# Reading a nanobody interface on Fusobacterium thiamine diphosphokinase, edit by edit

A tryptophan on a beta strand, with helices and loops nearby, was the most distinctive residue of this site on thiamine diphosphokinase from Fusobacterium. The binder was a 122-residue nanobody. Nothing here was tested at the bench; both the structures and the outcomes are computed predictions.

Target sequence, possibly a single domain of the enzyme: MKRAYLFLNGELRGSQNFYQNLLQEKQGDIFCVDGGSRHLQSLGITPKELWGDLDSTSPILRVEWEKQGCQVFQFPIEKDFTDFELLLQSLEQRSYEEWIVIGGLGGDTDHLLSNLYLCIQYPKIQFLSEEESIFLSPSHYLFQNLQGHKVSFIPFSNSILSLSLKGFQYNLSSYHLQQGETLCHGNTIVKEKAEITFENGLLLVVLKNKKLISK

Starting nanobody: QLQLVESGGGLVQPGGSLRLSCAASGFTIYGSTMAWVRQPHGKGLEYIATIFPYYDYDWYSDSVKGRFTISRDNAKNTLYLQMNSLKPEDTAMYYCAKTKGAIGRRRRILYKGQGTQVTVSS

Modelled complex:
């Protein structure tokens, strides 16, 4: 599986050990956006590419990363696109199967909302921290071995057609979910295999990860 | 105020080459998503090549990949399409366009020029 990790400047919730273990266990290419450099520096990781205005990354670090093969994409500060958006446009032309955003959760609410709107254009985006995962669900999605984890399902389109939830505390069978309904807020995975299916729509998933770290 | 002017079309034999140009005014090509789109007579528009703002990544449709090359000259604010190994099915009106949206989702034309005709026939 070809994986892209996108490091943004937001909060890096959780321990360094979590991210180091994640990147070691599930390897992929590492991309840095703007101030995401502070997280990669703290983890001791050189990204494949650095995207953005370079005011957020020290000149010394940039030179060191370039010596190690990091490609730098510098842009004007005043532009019609965010640096994250420019990276996403580039990734759409590459063969990555997963796009995992680190440092995109927490911080300012407007940045989180702006990042979530990009999921509408780029549904491969998954936001990940030690505490939670946020992503748009495929029309068929399977959770495995996550019993006890809390999960919320939020319609990001006018409707979700024929939504079925199996293996949760609160199940649904071919339900037509409308935007603004909070029917499954605070749902819980109760089976070893829990499944989402629907015919049409944009369904945002907010999965709480914390119970996995208790072991 | 925005203007796109295509040129370089014409009649060419199969296997031949043409280079299309598109002069832009009212905005910068460097900071814009730019595309070449074509319309065969009596058919809909087809996106064939896209160049992204600020960086060197390009997208091509399967119908032209390996034969066509999109490029730009930022100093002249001009977009180019180099067309090689032309086939009769490449016959169409070719438009330069400023676009928005992901290639795979919600792609739309914000502005397009008047077009330049390319005819490939023996």
């Amino acid at each position: 599986m070809k994986r892209a990790y996108l490091f943004l400047n937001g909060e890096l919730r959780g321990s360094q050990n979590f991210y180091q273990n994640l990147l070691q266990e599930k390897q992929g290419d590492i991309f840095c956006v703007d101030g995401g450099s502070r997280h990669l520096q703290s983890l001791g990781i050189t990204p494949k590419e650095l995207w953005g205005d370079l005011d957020s990354t020290s000149p010394i670090l940039r030179v060191e990363w370039e010596k190690q093969g990091c490609q730098v994409f510098q842009f004007p500060i005043e532009k019609d696109f965010t640096d994250f958006e420019l990276l996403l446009q580039s990734l759409e032309q590459r063969s990555y199967e997963e796009w995992i955003v680190i440092g995109g959760l927490g911080g300012d609410t407007d940045h989180l909302l702006s990042n979530l709107y990009l999921c509408i254009q780029y549904p491969k985006i998954q936001f990940l921290s030690e505490e939670e995962s946020i992503f748009l669900s495929p029309s068929h999605y399977l959770f495995q071995n996550l019993q006890g984890h809390k999960v919320s399902f939020i319609p990001f389109s006018n409707s979700i057609l024929s939504l079925s939830l199996k293996g949760f505390q609160y199940n649904l069978s071919s339900y037509h979910l409308q935007q603004g309904e909070t029917l499954c807020h605070g749902n819980t995975i109760v089976k070893e295999k829990a499944e989402i299916t629907f015919e049409n729509g944009l369904l945002l998933v907010v999965l709480k990860n914390k119970k996995l770290i208790s072991k | 105020q925005l203007q796109l002017v295509e040129s370089g079309g014409g009649l060419v034999q199969p296997g031949g080459s043409l280079r299309l140009s598109c002069a832009a005014s009212g905005f910068t090509i460097y900071g814009s998503t730019m595309a070449w789109v074509r319309q065969p007579h009596g058919k809909g528009l087809e996106y064939i090549a896209t160049i992204f703002p600020y960086y060197d990544y390009d997208w091509y449709s399967d119908s032209v990949k390996g034969r066509f090359t999109i490029s730009r000259d930022n100093a002249k604010n001009t977009l180019y399409l180099q067309m090689n190994s032309l086939k009769p099915e490449d016959t169409a009106m070719y438009y330069c366009a400023k676009t928005k949206g992901a290639i795979g989702r919600r792609r739309r034309i914000l502005y397009k020029g008047q077009g330049t005709q390319v005819t490939v026939s023996s």

Numbering runs sequentially along each chain, with no antibody scheme applied. Each candidate was built on the best design so far, called the reference, and compared with it.

## K100R

The first candidate exchanged lysine for arginine in the nanobody's CDR3. The starting design could not be placed on the target with confidence, so K100 had no contacts to report.

Predicted affinity went up with K100R, and by a wide margin. R100 formed a salt bridge with target E85, hydrogen-bonded to the backbone of D80 and packed against F81. Both residues are positive, so the difference probably lay in arginine's flat guanidinium group, which can donate hydrogen bonds in several directions while resting against a ring. This candidate became the reference.

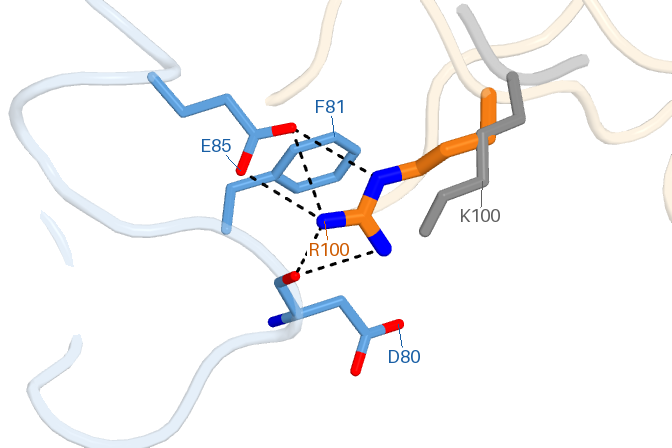
K100R beside target D80, F81 and E85, with the old side chain in gray, the new one in orange and target residues in blue. These views use one predicted model apiece and draw its polar contacts as dashes; only those that persist from model to model count as bonds in the text.

## G31K/Y55H

G31, in CDR1, only grazed target F81. Y55, in CDR2, lay against target W51, L86 and S90, and hydrogen-bonded to Q89 and the L86 backbone.

The G31K/Y55H pair severely compromised predicted affinity, and no reliable binding geometry emerged. Histidine may have been too small and polar to cover that largely hydrophobic surface, or lysine may have crowded CDR1. The two effects could not be separated, and neither edit was kept.

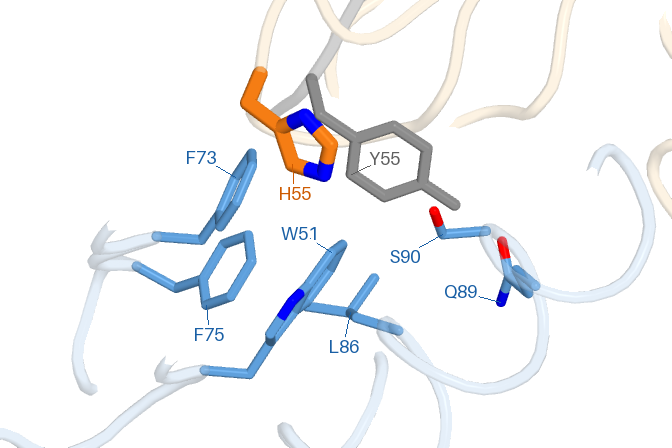
Y55H with target W51, F73, F75, L86, Q89 and S90.

## Y55F

This edit removed only the hydroxyl of binder Y55, the residue that sat against target W51, L86 and S90 and made hydrogen bonds to L86 and Q89.

With Y55F, the nanobody was predicted to bind less readily. F55 still met target W51, but its other partners became F73 and F75, and the hydrogen bonds were gone. Nearby, binder P53 gained contact with target Q89, while binder Y54 and W59 lost target K79 and Q93, respectively. The hydroxyl plausibly held this large ring in a position that suited the rest of CDR2. The reference kept Y55.

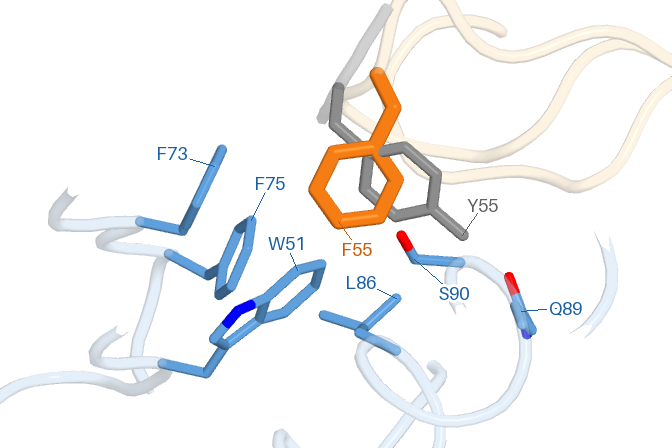
Y55F among target W51, F73, F75, L86, Q89 and S90.

## A102W

A102, in CDR3, nestled against target Q121 and Y122 and hydrogen-bonded to Q121 through its own backbone. This candidate replaced its methyl group with an indole.

Think of A102W as a major downgrade to modelled binding. The complex could no longer be predicted confidently, and the edit was dropped. A backbone hydrogen bond holds a loop close to its partner, which probably left too little room for tryptophan.

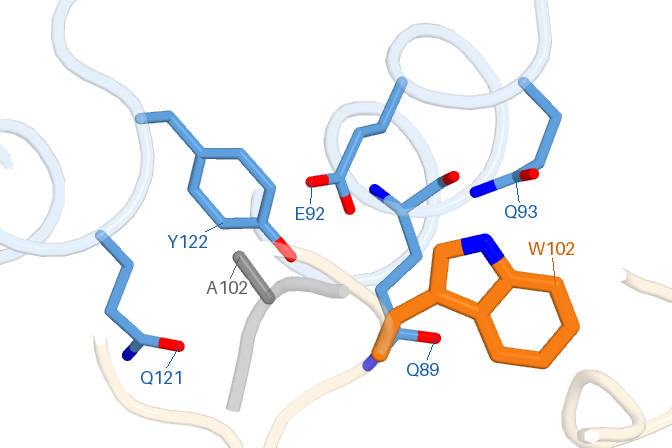
A102W laid onto the reference pose, with target Q89, E92, Q93, Q121 and Y122.

## A102G

Here the same alanine became glycine, removing the methyl group next to target Q121 and Y122.

Predicted affinity for A102G was sharply down, with no dependable placement on the target. Crowding could hardly explain this one. More likely the methyl supplied useful packing, or glycine's extra freedom made the loop harder to hold in shape. Alanine stayed.

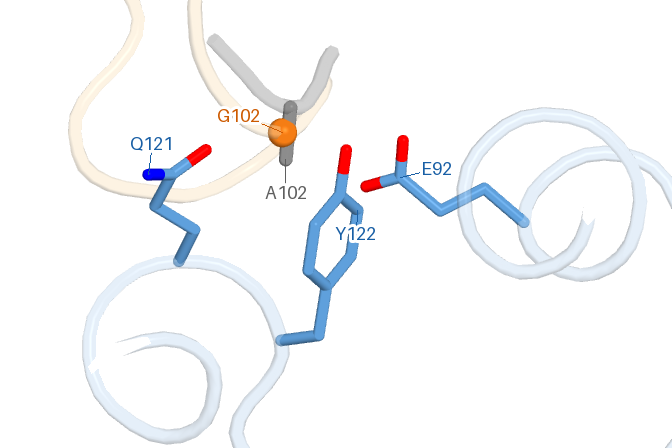
A102G near target E92, Q121 and Y122.

## D58S/A102L

Binder D58, on the CDR2 side, made only glancing contact with target Q93. Its change to serine came together with leucine in place of A102, the neighbor of target Q121 and Y122.

The D58S/A102L edits cut computed affinity heavily and left the binding mode unresolved. An oversized side chain at 102 would agree with the tryptophan result, although D58S was never tried alone and may have contributed. Both were discarded.

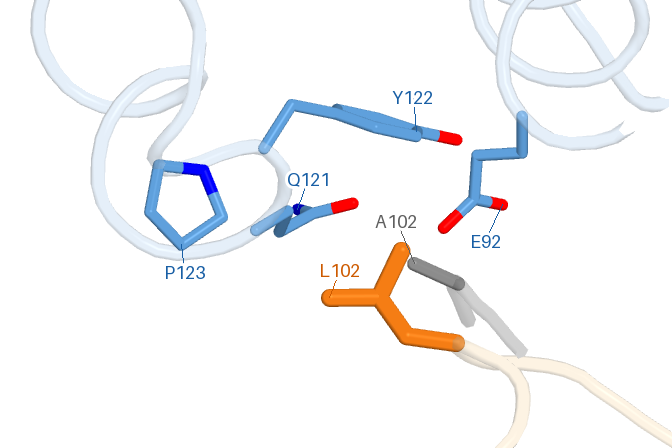
A102L alongside target E92, Q121, Y122 and P123.

## G31Y

This candidate put tyrosine at G31, the CDR1 position that just brushed target F81.

Carrying G31Y, the binder was expected to engage the target far less readily, and it had no trustworthy pose. A faint contact does not guarantee spare room: glycine may have been allowing a close approach, or a backbone conformation that larger residues resist. Either would also fit the earlier candidate containing G31K. The reference was unchanged.

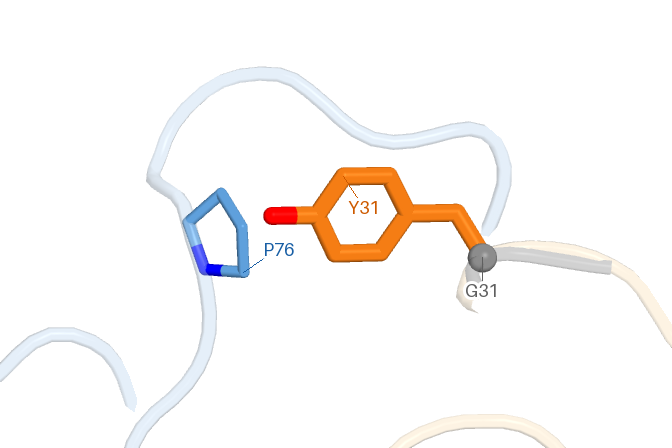
G31Y superimposed on the reference pose, with target P76.

## G104Y

G104, in CDR3, used its backbone to hydrogen-bond with E92 on a target helix. It too was changed to tyrosine.

G104Y amounted to a steep downgrade in predicted binding and was set aside. No confident complex was available to inspect, but a bulky ring could have pushed the loop away from E92 or disfavored the bend that presented its backbone.

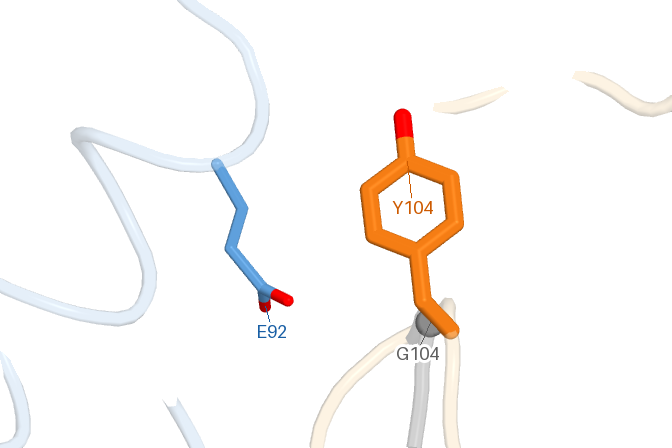
G104Y next to target E92.

## R100T/I103Y

Two CDR3 residues changed together. R100 had engaged target D80, F81 and E85, while I103 had leaned on target E92 and made a backbone hydrogen bond to it.

For R100T/I103Y, the affinity prediction pointed far down, and the nanobody's position became uncertain. Threonine has neither the reach nor the charge for the E85 salt bridge, which might have been enough to explain the drop. Tyrosine at 103 could also have interfered. Neither edit went forward.

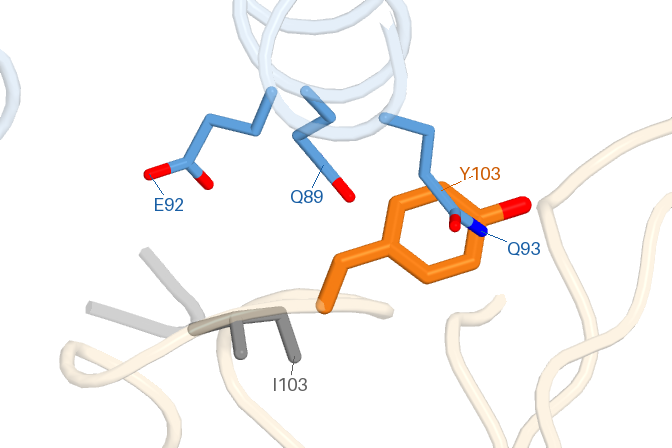
I103Y with target Q89, E92 and Q93.

## Y55L/Y57I

This candidate made two CDR2 tyrosines aliphatic. Y55 had contacted target W51, L86 and S90, with hydrogen bonds to L86 and Q89. Y57 had rested on target S90 and hydrogen-bonded to R94.

The Y55L/Y57I combination boosted predicted affinity. L55 packed against target W51, F73 and F75, and I57 against S90 and Q93, with the tyrosines' hydrogen bonds gone.

F55 had reached the same aromatic residues and fared worse, so those contacts alone did not explain the gain. Leucine may have fitted the patch more comfortably than a rigid ring, or I57 may have supplied the benefit. Both edits joined K100R in the new reference.

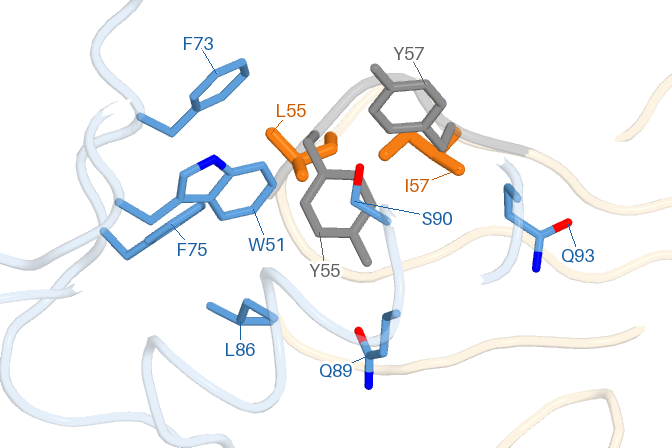
Y55L/Y57I with target W51, F73, F75, L86, Q89, S90 and Q93.

## R100W

In the updated reference, binder R100 still paired with target E85, bonded to the D80 backbone and lay against F81. This time it alone was replaced, by tryptophan.

With R100W, the modelled nanobody bound much less readily and found no convincing orientation. An indole might pack against F81, but it cannot form a salt bridge. Taken with the lysine and threonine variants, this suggested that the site favored arginine's combination of charge and hydrogen-bonding geometry. R100 was retained.

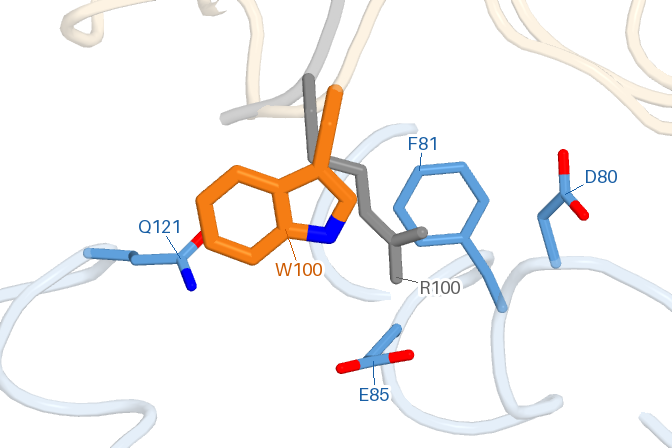
R100W beside target D80, F81, E85 and Q121.

## T33V/Y54K

T33, in CDR1, lightly touched target F81 and Q89. Y54, in CDR2, was more deeply involved, fitting against target F75, P76, K79 and L86.

Read T33V/Y54K as a large downgrade to expected binding, with no reliable model of the complex. Lysine removed an aromatic surface and would have brought positive charge near target K79, making it the likelier cause. Still, the loss of threonine's hydroxyl could not be ruled out. The reference stood.

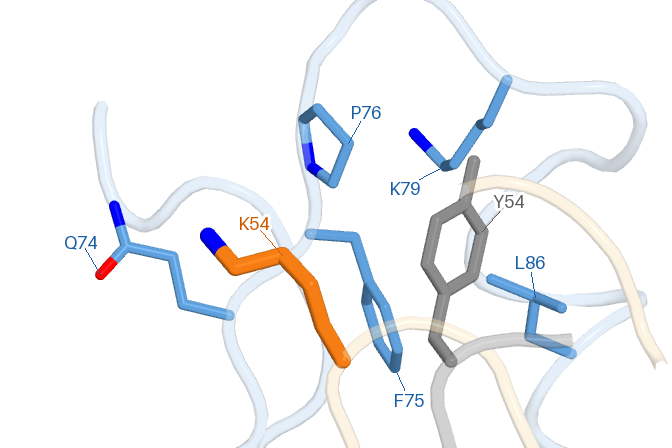
Y54K among target Q74, F75, P76, K79 and L86.

## Y54W/R106K

Here Y54, the partner of target F75, P76, K79 and L86, became a larger aromatic. R106 in CDR3, which rested against target I120, became lysine.

Computed affinity for Y54W/R106K was down by a wide margin, and the pose was again indeterminate. Both swaps look conservative on paper, but an indole differs from a phenol in shape, and lysine lacks arginine's flat tip. Either difference could have mattered, and both edits were left behind.

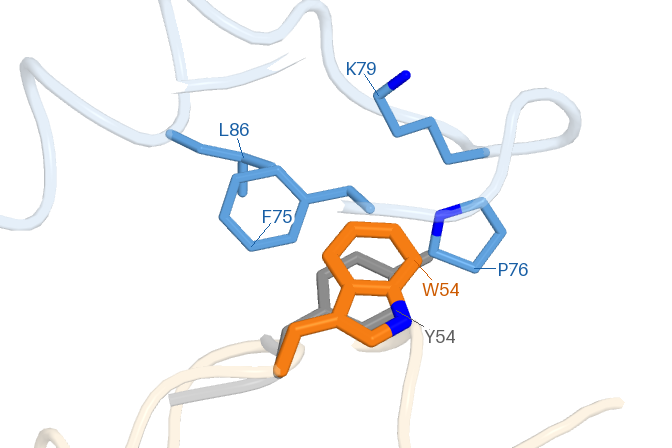
Y54W with target F75, P76, K79 and L86.

## A102P

This candidate placed proline at A102, whose backbone bonded to target Q121 while the residue packed against Q121 and Y122.

The A102P edit badly compromised predicted affinity. P102 preserved the packing but lost the hydrogen bond, consistent with proline having no amide hydrogen. Further along the loop, binder G104 lost its bond to target E92, and binder R105 lost both its bond to the target I120 backbone and its contact with Q121. Binder R106 bonded to the I120 backbone instead. Proline's constrained ring seemed to have displaced this stretch of CDR3, and it was not adopted.

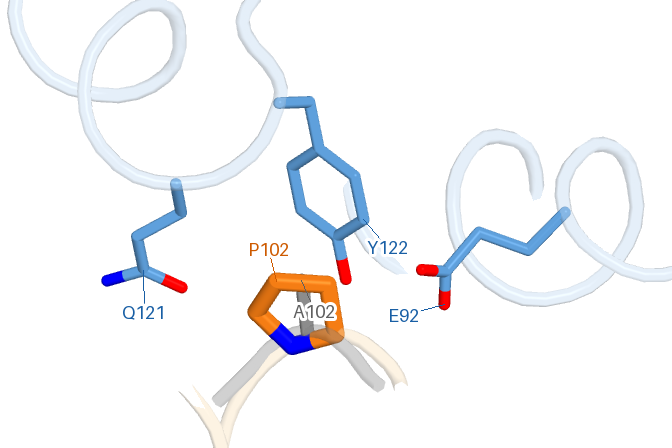
A102P near target E92, Q121 and Y122.

## G104L

Binder G104, with its backbone hydrogen bond to target E92, was next changed to leucine.

Once it carried G104L, the nanobody was predicted to bind far less readily and could not be positioned reliably. An aliphatic and an aromatic replacement had now behaved alike, pointing to limited space or a need for glycine's backbone angles. G104 remained.

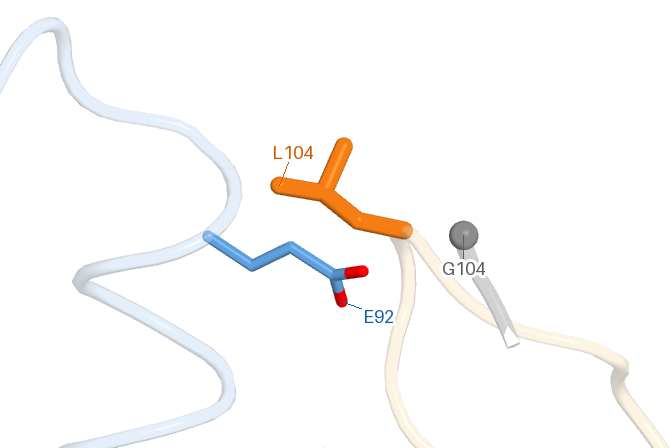
G104L overlaid on the reference pose, with target E92.

## A102S

Serine added just a hydroxyl to binder A102, where it met target Q121 and Y122.

Think of A102S as a downgrade to predicted binding, though a milder one than the other replacements here. S102 kept alanine's contacts and even added a hydrogen bond to the Q121 backbone, so the contacts did not account for the decline. Perhaps stripping water from the hydroxyl cost more than the new bond returned. The reference kept alanine.

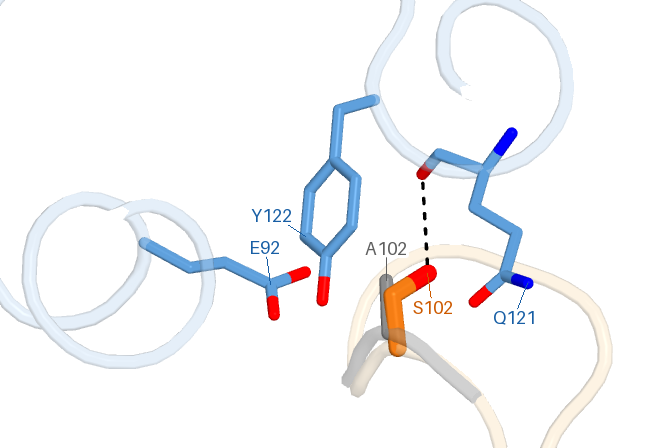
A102S alongside target E92, Q121 and Y122.

## T33Q

Binder T33, at the fringe of target F81 and Q89, was exchanged for the longer, still polar glutamine.

Predicted affinity went up with T33Q. Q33 itself still only skimmed F81 and Q89. Elsewhere, binder P53 gained packing against target Q89, while binder L55 lost target F73 and binder R106 lost target I120. These shifts offered no clear explanation, although a subtle resettling of the loops was possible. The edit was carried forward.

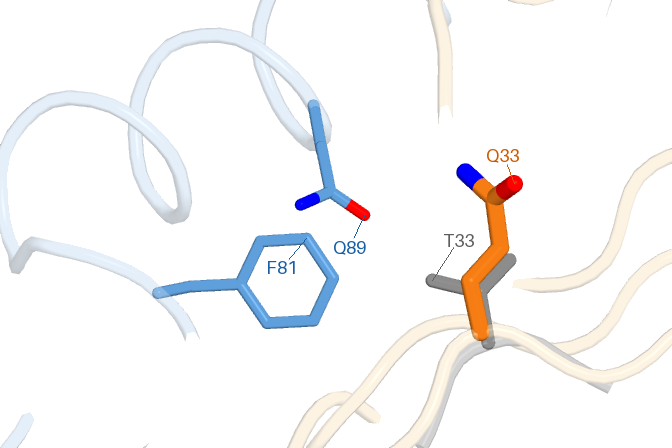
T33Q with target F81 and Q89.

## The resulting design and what this target favored

The best design overall was T33Q/Y55L/Y57I/K100R. It ranked far above the start in predicted binding and had a confidently modelled interface.

Final sequence: QLQLVESGGGLVQPGGSLRLSCAASGFTIYGSQMAWVRQPHGKGLEYIATIFPYLDIDWYSDSVKGRFTISRDNAKNTLYLQMNSLKPEDTAMYYCAKTRGAIGRRRRILYKGQGTQVTVSS

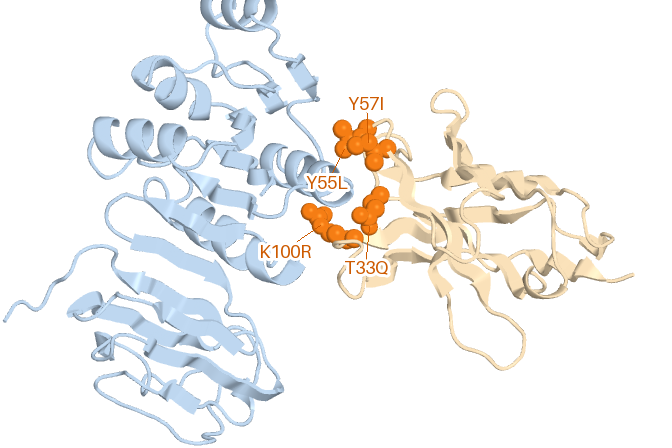
The whole final complex, with the target in pale blue, the binder in pale orange and the side chains changed by T33Q/Y55L/Y57I/K100R as orange spheres.

The predictions most clearly favored arginine at binder position 100, facing target D80, F81 and E85, with binder K98 adding a salt bridge to D80. Beyond it, they favored a close-fitting CDR3 that bonded through its backbone: alanine at 102 against target Q121 and Y122, then isoleucine at 103 and glycine at 104 along target E92. Binder R105 extended that surface to target I120, Q121 and P123.

In CDR2, the favored face was largely hydrophobic. Binder Y54 covered target F75, P76, K79 and L86, while aliphatic residues at 55 and 57, supported only as a pair, met target W51 and F75 and the helix at S90 and Q93. Binder F52, P53 and W59 also packed along that helix but were never varied. In CDR1, the predictions preferred glycine at 31 and glutamine at 33, despite their sparse contacts.

The changes to avoid, on these predictions, were replacing R100, adding bulk at G31 or G104, and making A102 larger, more flexible, more polar or more rigid. Phenylalanine at 55 was also disfavored, and replacing Y54 looked risky, although it was only ever changed alongside another residue.